Engineer: This site on Ribonuclease P from Acrobeloides nanus mixes exposed leucines and a tryptophan with polar side chains and backbone groups. A binder has to cover the greasy parts without burying polar atoms that lack partners. The starting design is an 89-residue helical minibinder.

Target: MSKNSLRRLTFQLEVSSQTEFDPMQFRELIECSLKTLLGVAGPSYTFGEYDPQTQKGSIIVNSNDLNQIWATLSLYGRHLHHNIALHLNSITIPNE

Starting binder: DDDEEKMLEFLKMLQKVAVEMREAIFRGDEKKVEKAVDELFSKIEKIAENASDKLKSFIIFFLSAFSHVLSKLNPKAAKKILSFLKKLR

In silico complex, binder last:
């Protein structure tokens, strides 16, 4: 029996300038943080939903990479001249 | 179930410290970086006093990754966290 190895990380995005990020900007923030701190050969992930009204978004990762991805996103505080923070809301198993 | 709530609370606490650290790192304020690290150790020692083996393993798992990523931003602070990890084992 195979185990579900995927986890969904749900974040609240905070931007000090009160600029609303659209879905592409959220994706670029995630991509840039992971490339900058883990390098181009970093772990795989997929994007979940992102709501620009609430600035709540998610990504889906392998459980083996959860700690590295979380640590990277937690330490990434500057993106394209914005002070930002990704606040973890939950870690869940996708599809249940 | 109780452990999972404590695990999430730990990650949220560590994230708040991470915000303070990266602001201090951005400003080049090494005194504030060390202060944030010291606050982190104090908070973890409190949590670890009554932590189950599962929660302790979770803390070690995430602190190891945090230290690794932090070493790319501030090697001194990362080394302090690695030393602290030996204490938790």
């Amino acid at each position: 029996m195979s185990k579900n190895s995927l986890r969904r990380l749900t974040f609240q995005l905070e931007v000090s300038s009160q600029t609303e990020f659209d879905p592409m900007q959220f994706r670029e923030l995630i991509e840039c943080s992971l490339k900058t701190l883990l390098g181009v050969a970093g772990p795989s992930y997929t994007f979940g939903e992102y709501d620009p009204q609430t600035q709540k978004g998610s990504i889906i990762v392998n459980s083996n990479d959860l700690n590295q991805i979380w640590a990277t996103l937690s330490l990434y505080g500057r993106h394209l001249h914005h002070n930002i923070a990704l606040h973890l809301n939950s870690i869940t198993i996708p599809n249940e | 179930d109780d452990d999972e709530e404590k695990m999430l609370e730990f990650l949220k606490m560590l994230q708040k410290v991470a915000v303070e650290m990266r602001e201090a790192i951005f400003r080049g304020d090494e005194k504030k970086v060390e202060k944030a690290v010291d606050e982190l150790f104090s908070k973890i020692e409190k949590i670890a006093e009554n932590a189950s083996d599962k929660l302790k393993s979770f803390i070690i798992f995430f602190l190891s990754a945090f230290s690794h990523v932090l070493s790319k931003l501030n090697p001194k602070a990362a080394k302090k966290i690695l030393s602290f990890l030996k204490k938790l084992r």

Analyst: The binder's first and third helices face that surface. All structures here are computed, and each effect comes from comparing modelled interfaces, with nothing measured. Every step modifies the best design so far.

Engineer: What happens with Glu23→Leu in the binder's first helix and Ala65→Met in its third?

Analyst: The pair is predicted to be very harmful. Position 23 has no steady target contact either way. Ala65 rests against target Asn67 and Gln68, whereas methionine reaches Thr72 and Leu75. The binder shifts, and its Gln15 and Ala18 lose interactions with target Ser74. Extra bulk at 65 may displace it, though this step cannot separate the edits.

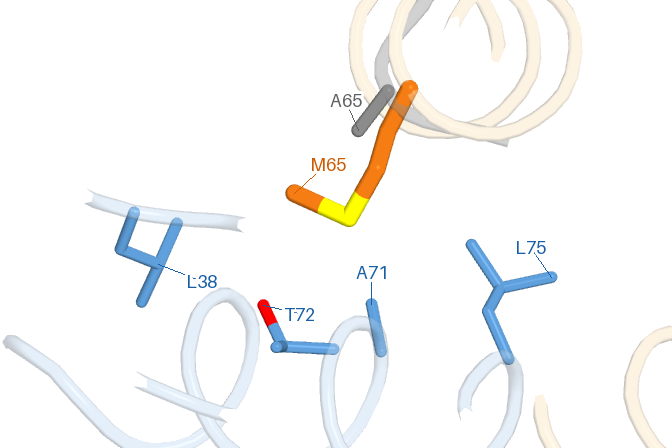
Ala65→Met near target Thr72 and Leu75, with the old binder laid onto the new pose, the old side chain gray, the new one orange and target residues blue. In every panel, a dashed line is a polar contact in that particular model; the text counts only contacts that most of the models share.

Engineer: How about Leu14→Tyr with Phe62→Val?

Analyst: The calculation strongly disfavors them. Both original residues touch target Trp70, from different helices, and Phe62 also meets target Leu66 and Asn67. The variant cannot be placed reliably. Enlarging one side chain while shrinking the other may spoil the fit around the tryptophan.

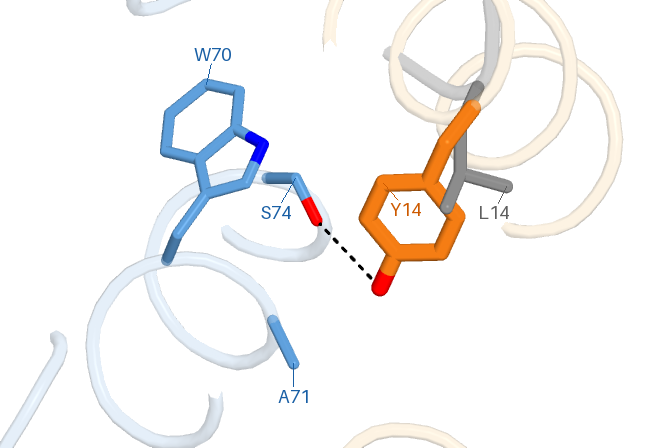
Leu14→Tyr with target Trp70, Ala71 and Ser74.

Engineer: And Ala65→Asn?

Analyst: It is predicted to be very harmful. Alanine fits against target Asn67 and Gln68, but asparagine yields no dependable pose. Although amides can hydrogen-bond to each other, there may be too little room for one here.

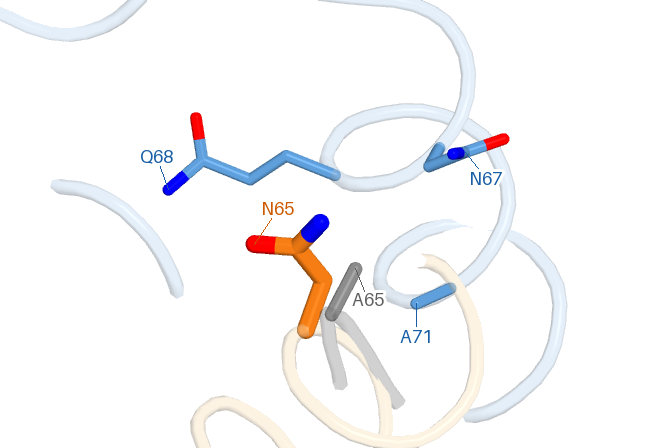
Ala65→Asn beside target Asn67, Gln68 and Ala71.

Engineer: What does Phe66→Leu do in the third helix?

Analyst: This edit is heavily disfavored. The phenylalanine lies against target Trp70 and Leu75, and with leucine the binder's placement becomes uncertain. Both are hydrophobic, so the ring's size or flat shape probably matters.

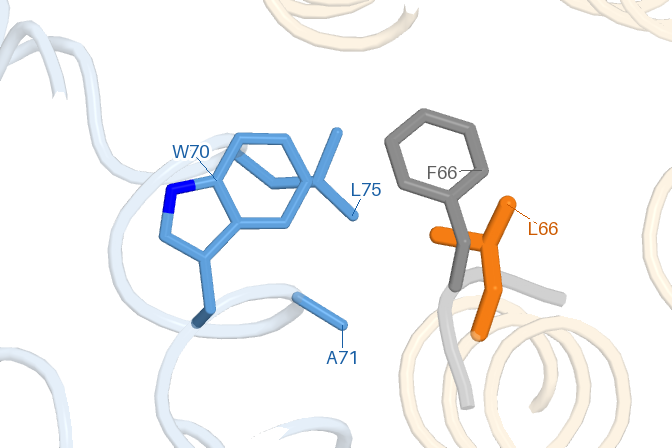
Phe66→Leu with target Trp70, Ala71 and Leu75.

Engineer: How does Ala65→Tyr fare?

Analyst: It is predicted to do substantial harm. A large ring replaces the methyl group next to target Asn67 and Gln68, and no trustworthy pose emerges. The methionine, asparagine and tyrosine variants all fare badly despite their different chemistry, which suggests a size limit.

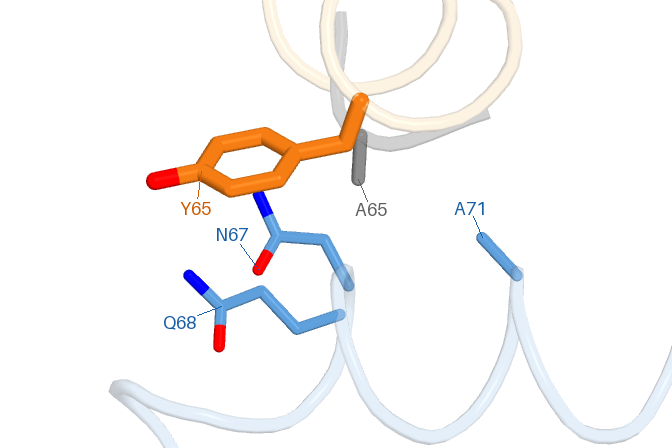
Ala65→Tyr beside target Asn67, Gln68 and Ala71.

Engineer: What about Leu70→Val and Lys72→Arg, further along that helix?

Analyst: Together they are strongly disfavored. Leu70 rests on target Leu75, which the shorter valine hardly reaches. Arginine still touches target Leu37 but loses lysine's hydrogen bond to its backbone. Hydrogen bonds from the first helix to target Ser74 also disappear. These losses may outweigh new packing elsewhere, and either edit could be responsible.

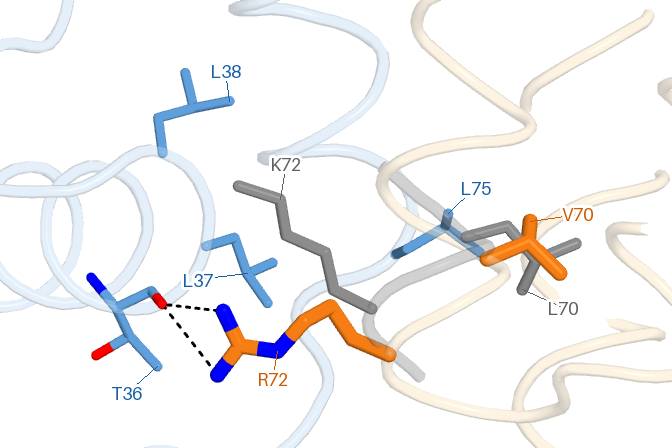
Leu70→Val and Lys72→Arg with target Leu37, Leu38 and Leu75.

Engineer: And Leu14→Val in the first helix?

Analyst: That is predicted to be helpful, and it carries forward. Leucine touches target Trp70, while valine only grazes Ser74. Elsewhere, binder Leu8 gains contact with target Ile91, binder Phe62 with target Ala71, and the backbone of binder Leu11 hydrogen-bonds to Trp70. Binder Gln15 and Phe61 give up some hydrogen bonds. The smaller side chain may let its neighbors settle around the tryptophan.

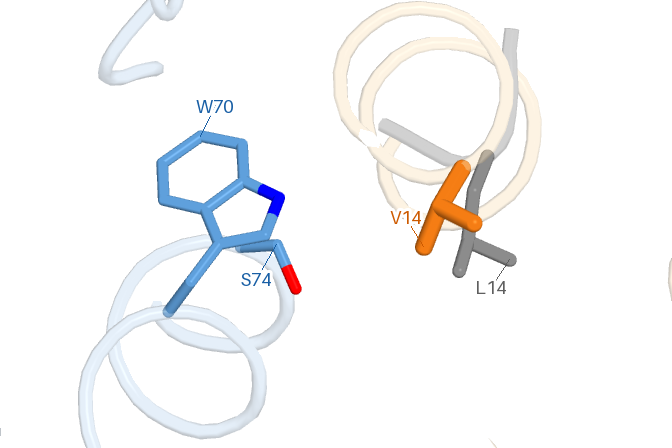
Leu14→Val near target Trp70 and Ser74.

Engineer: With Val14 in place, what does Leu8→Met do?

Analyst: The calculation disfavors it by a wide margin. Both side chains, early in the first helix, cover Leu88, Ser90 and Ile91 on a target strand. Binder Lys12 loses contact with target Asn89, but the contacts hardly explain so large an effect.

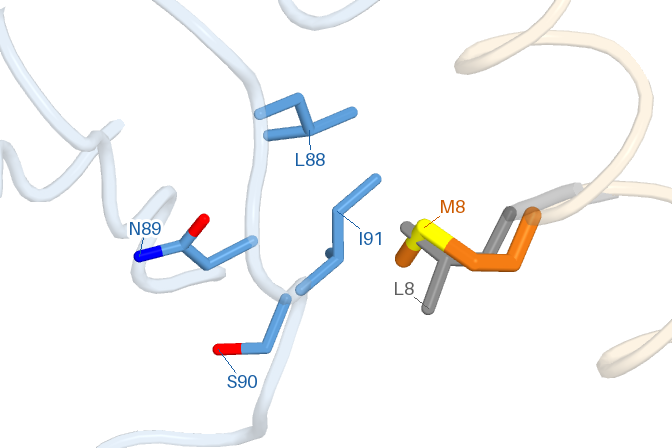
Leu8→Met against target Leu88, Asn89, Ser90 and Ile91.

Engineer: How about Gln15→His with Phe62→Leu?

Analyst: This combination is predicted to be very harmful. Gln15 lies against target Trp70 and His87, hydrogen-bonding to His87 and the backbone of Leu86. Phe62 covers target Asn67, Trp70 and Ala71. The variant has no reliable placement. Histidine may not reproduce the flexible amide's bonds, or leucine may cover too little surface.

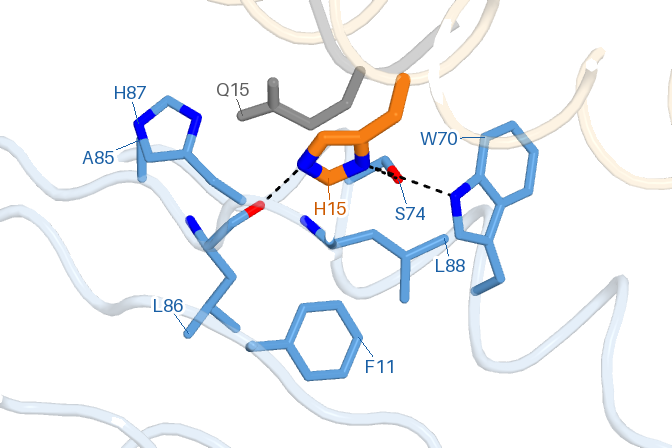
Gln15→His among target Trp70, Ser74, Leu86 and His87.

Engineer: What comes of Phe66→Ile?

Analyst: It is strongly disfavored. Phenylalanine now spans target Ala71 and Leu75, while isoleucine keeps only Ala71. Binder Arg22 also loses its hydrogen bond to the backbone of target Ile84. As with leucine, a smaller aliphatic side chain seems unable to stand in for the ring.

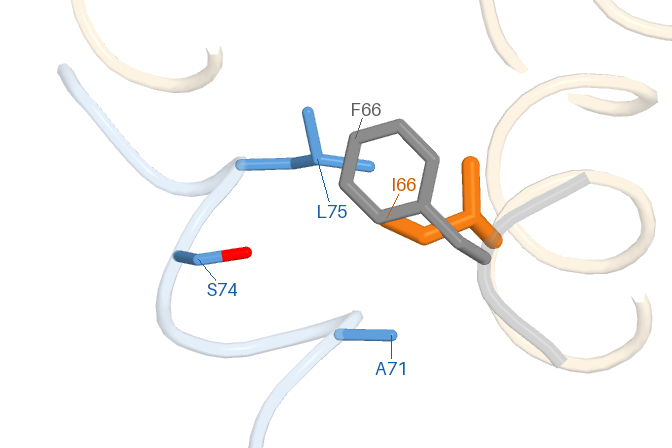
Phe66→Ile with target Ala71, Ser74 and Leu75.

Engineer: And Phe61→Gly in the third helix?

Analyst: The calculation favors it, so Gly61 joins Val14 in the best design so far. Phenylalanine by now only brushes target Asn67, and glycine does the same. The ring appears dispensable, but the contacts do not explain the gain, and glycine usually makes a helix less stable.

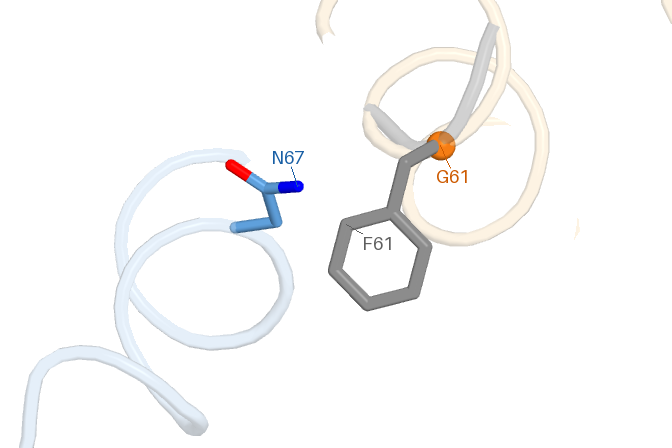
Phe61→Gly beside target Asn67.

Engineer: What is the effect of Leu11→Met?

Analyst: It is predicted to be highly harmful. This first-helix leucine sits against target Trp70 and Leu88. Methionine keeps both and adds Ile91, but the hydrogen bond from its backbone to Trp70 is gone. Branched leucine may hold a spacing that suits that bond, which extra contact need not make up for.

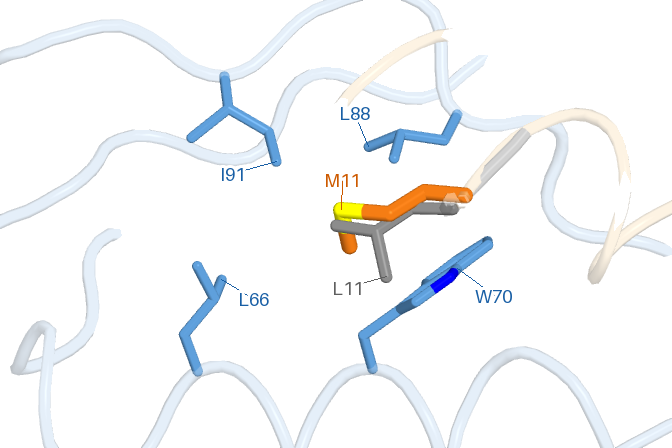
Leu11→Met with target Leu66, Trp70, Leu88 and Ile91.

Engineer: How does Ala18→Gln do, in the same helix?

Analyst: The calculation sharply disfavors it. Glutamine keeps alanine's contact with target Ser74 and adds a hydrogen bond to it, while binder Gln15 gains one to the backbone of target Leu88. However, binder Leu11 loses its backbone bond to target Trp70. The longer side chain may nudge the helix out of its preferred fit.

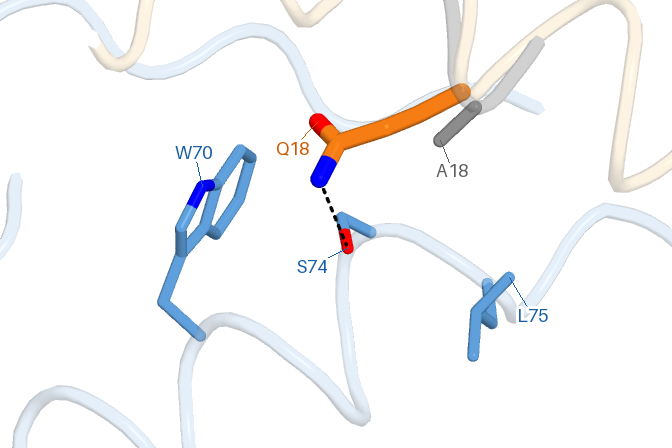
Ala18→Gln near target Trp70, Ser74 and Leu75.

Engineer: What about Arg22→Ala, a turn further on?

Analyst: It is predicted to be harmless, but brings no gain and is not kept. Arginine hydrogen-bonds to the backbones of target Ser74 and Ile84 and lies along Leu75, Tyr76 and Gly77. Alanine scarcely reaches Leu75 and Gly77, while binder Val69 picks up target Thr72. Perhaps arginine's contacts only just repay the cost of confining a long, charged side chain.

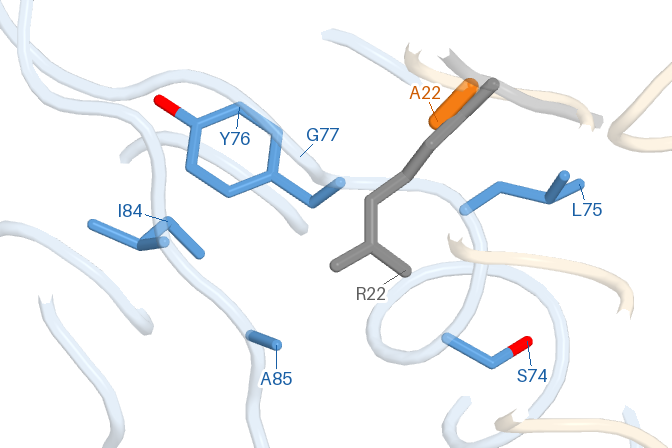
Arg22→Ala with target Ser74, Leu75, Gly77 and Ile84.

Engineer: And Val19→Arg with Arg22→Asp?

Analyst: The pair is predicted to be helpful, and both edits carry forward. Valine only skims target Ala85, whereas Arg19 rests on it and forms a salt bridge with target Glu14. Asp22 trades the old backbone bonds for a salt bridge with Arg78 in a target loop. Matching the target's charges probably explains the gain, although neither edit can be credited alone.

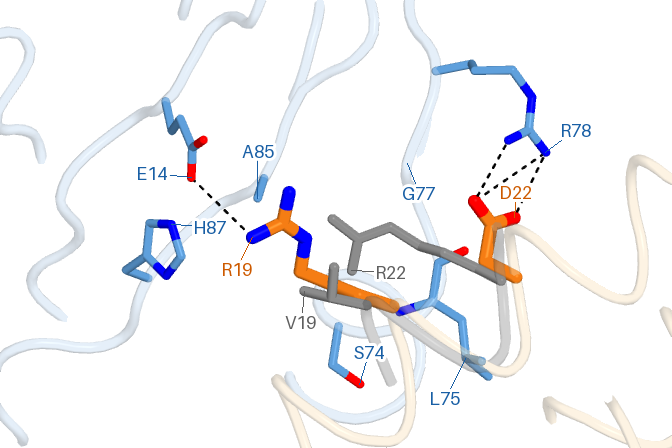
Val19→Arg and Arg22→Asp with target Glu14, Arg78 and Ala85.

Engineer: What happens with Leu8→Met and Phe62→Tyr?

Analyst: Together they are predicted to be neutral, and neither is kept. Tyrosine retains phenylalanine's contacts with target Asn67, Trp70 and Ala71. Methionine keeps target Leu88 and Ile91 but drops Ser90. Binder Leu11 loses its bond and packing with Trp70, and binder Lys12 loses target Asn89. Since Met8 alone is strongly disfavored in an earlier design, tyrosine or the intervening edits may compensate, but the contacts do not show how.

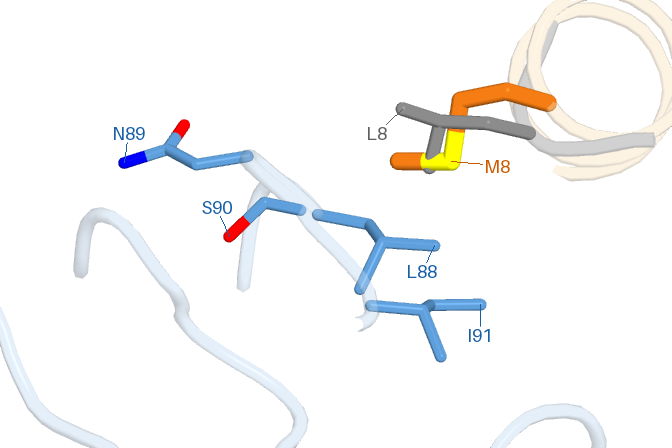
Leu8→Met beside target Leu88, Asn89, Ser90 and Ile91.

Engineer: Which design is best overall?

Analyst: The one carrying Leu14→Val, Val19→Arg, Arg22→Asp and Phe61→Gly. The calculation strongly favors it over the start, and its interface is predicted with confidence.

Final binder: DDDEEKMLEFLKMVQKVAREMDEAIFRGDEKKVEKAVDELFSKIEKIAENASDKLKSFIIGFLSAFSHVLSKLNPKAAKKILSFLKKLR

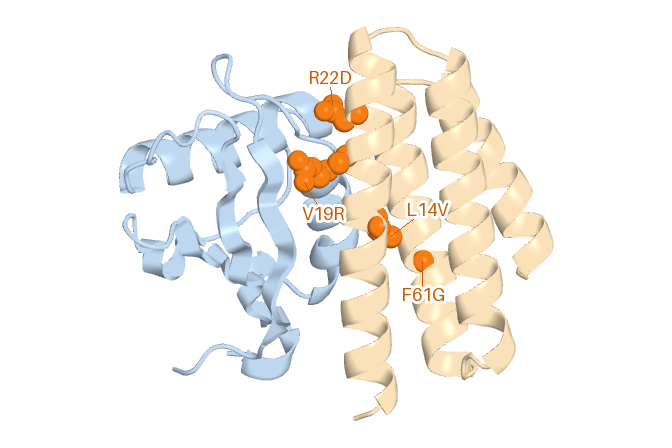
The whole final complex, with the target pale blue, the binder pale orange and side chains that differ from the start as orange spheres.

Engineer: So what does this target want from a binder?

Analyst: The predictions favor a closely fitted hydrophobic core with matched charges beside it. On the binder's first helix, Leu8 and Leu11 cover the target strand around Leu88, with Leu11 also engaging target Trp70, and Gln15 hydrogen-bonds to target His87. Compact side chains suit positions 14 and 18. A positive residue at 19 and a negative one at 22 are favored as a pair, opposite target Glu14 and Arg78.

On the third helix, the predictions favor alanine at 65 and phenylalanine at 66, over target Ala71 and Leu75. An aromatic ring at 62 seems to suit target Trp70, though that evidence comes only from paired edits, while 61 needs no ring. Binder Val69, Leu70 and Leu73 cover the patch formed by target Leu37 and Leu75, and binder Lys72 bonds to the Leu37 backbone. The predictions argue against enlarging 18 or 65, putting a smaller aliphatic residue at 66, or treating methionine as interchangeable with leucine at 8 or 11.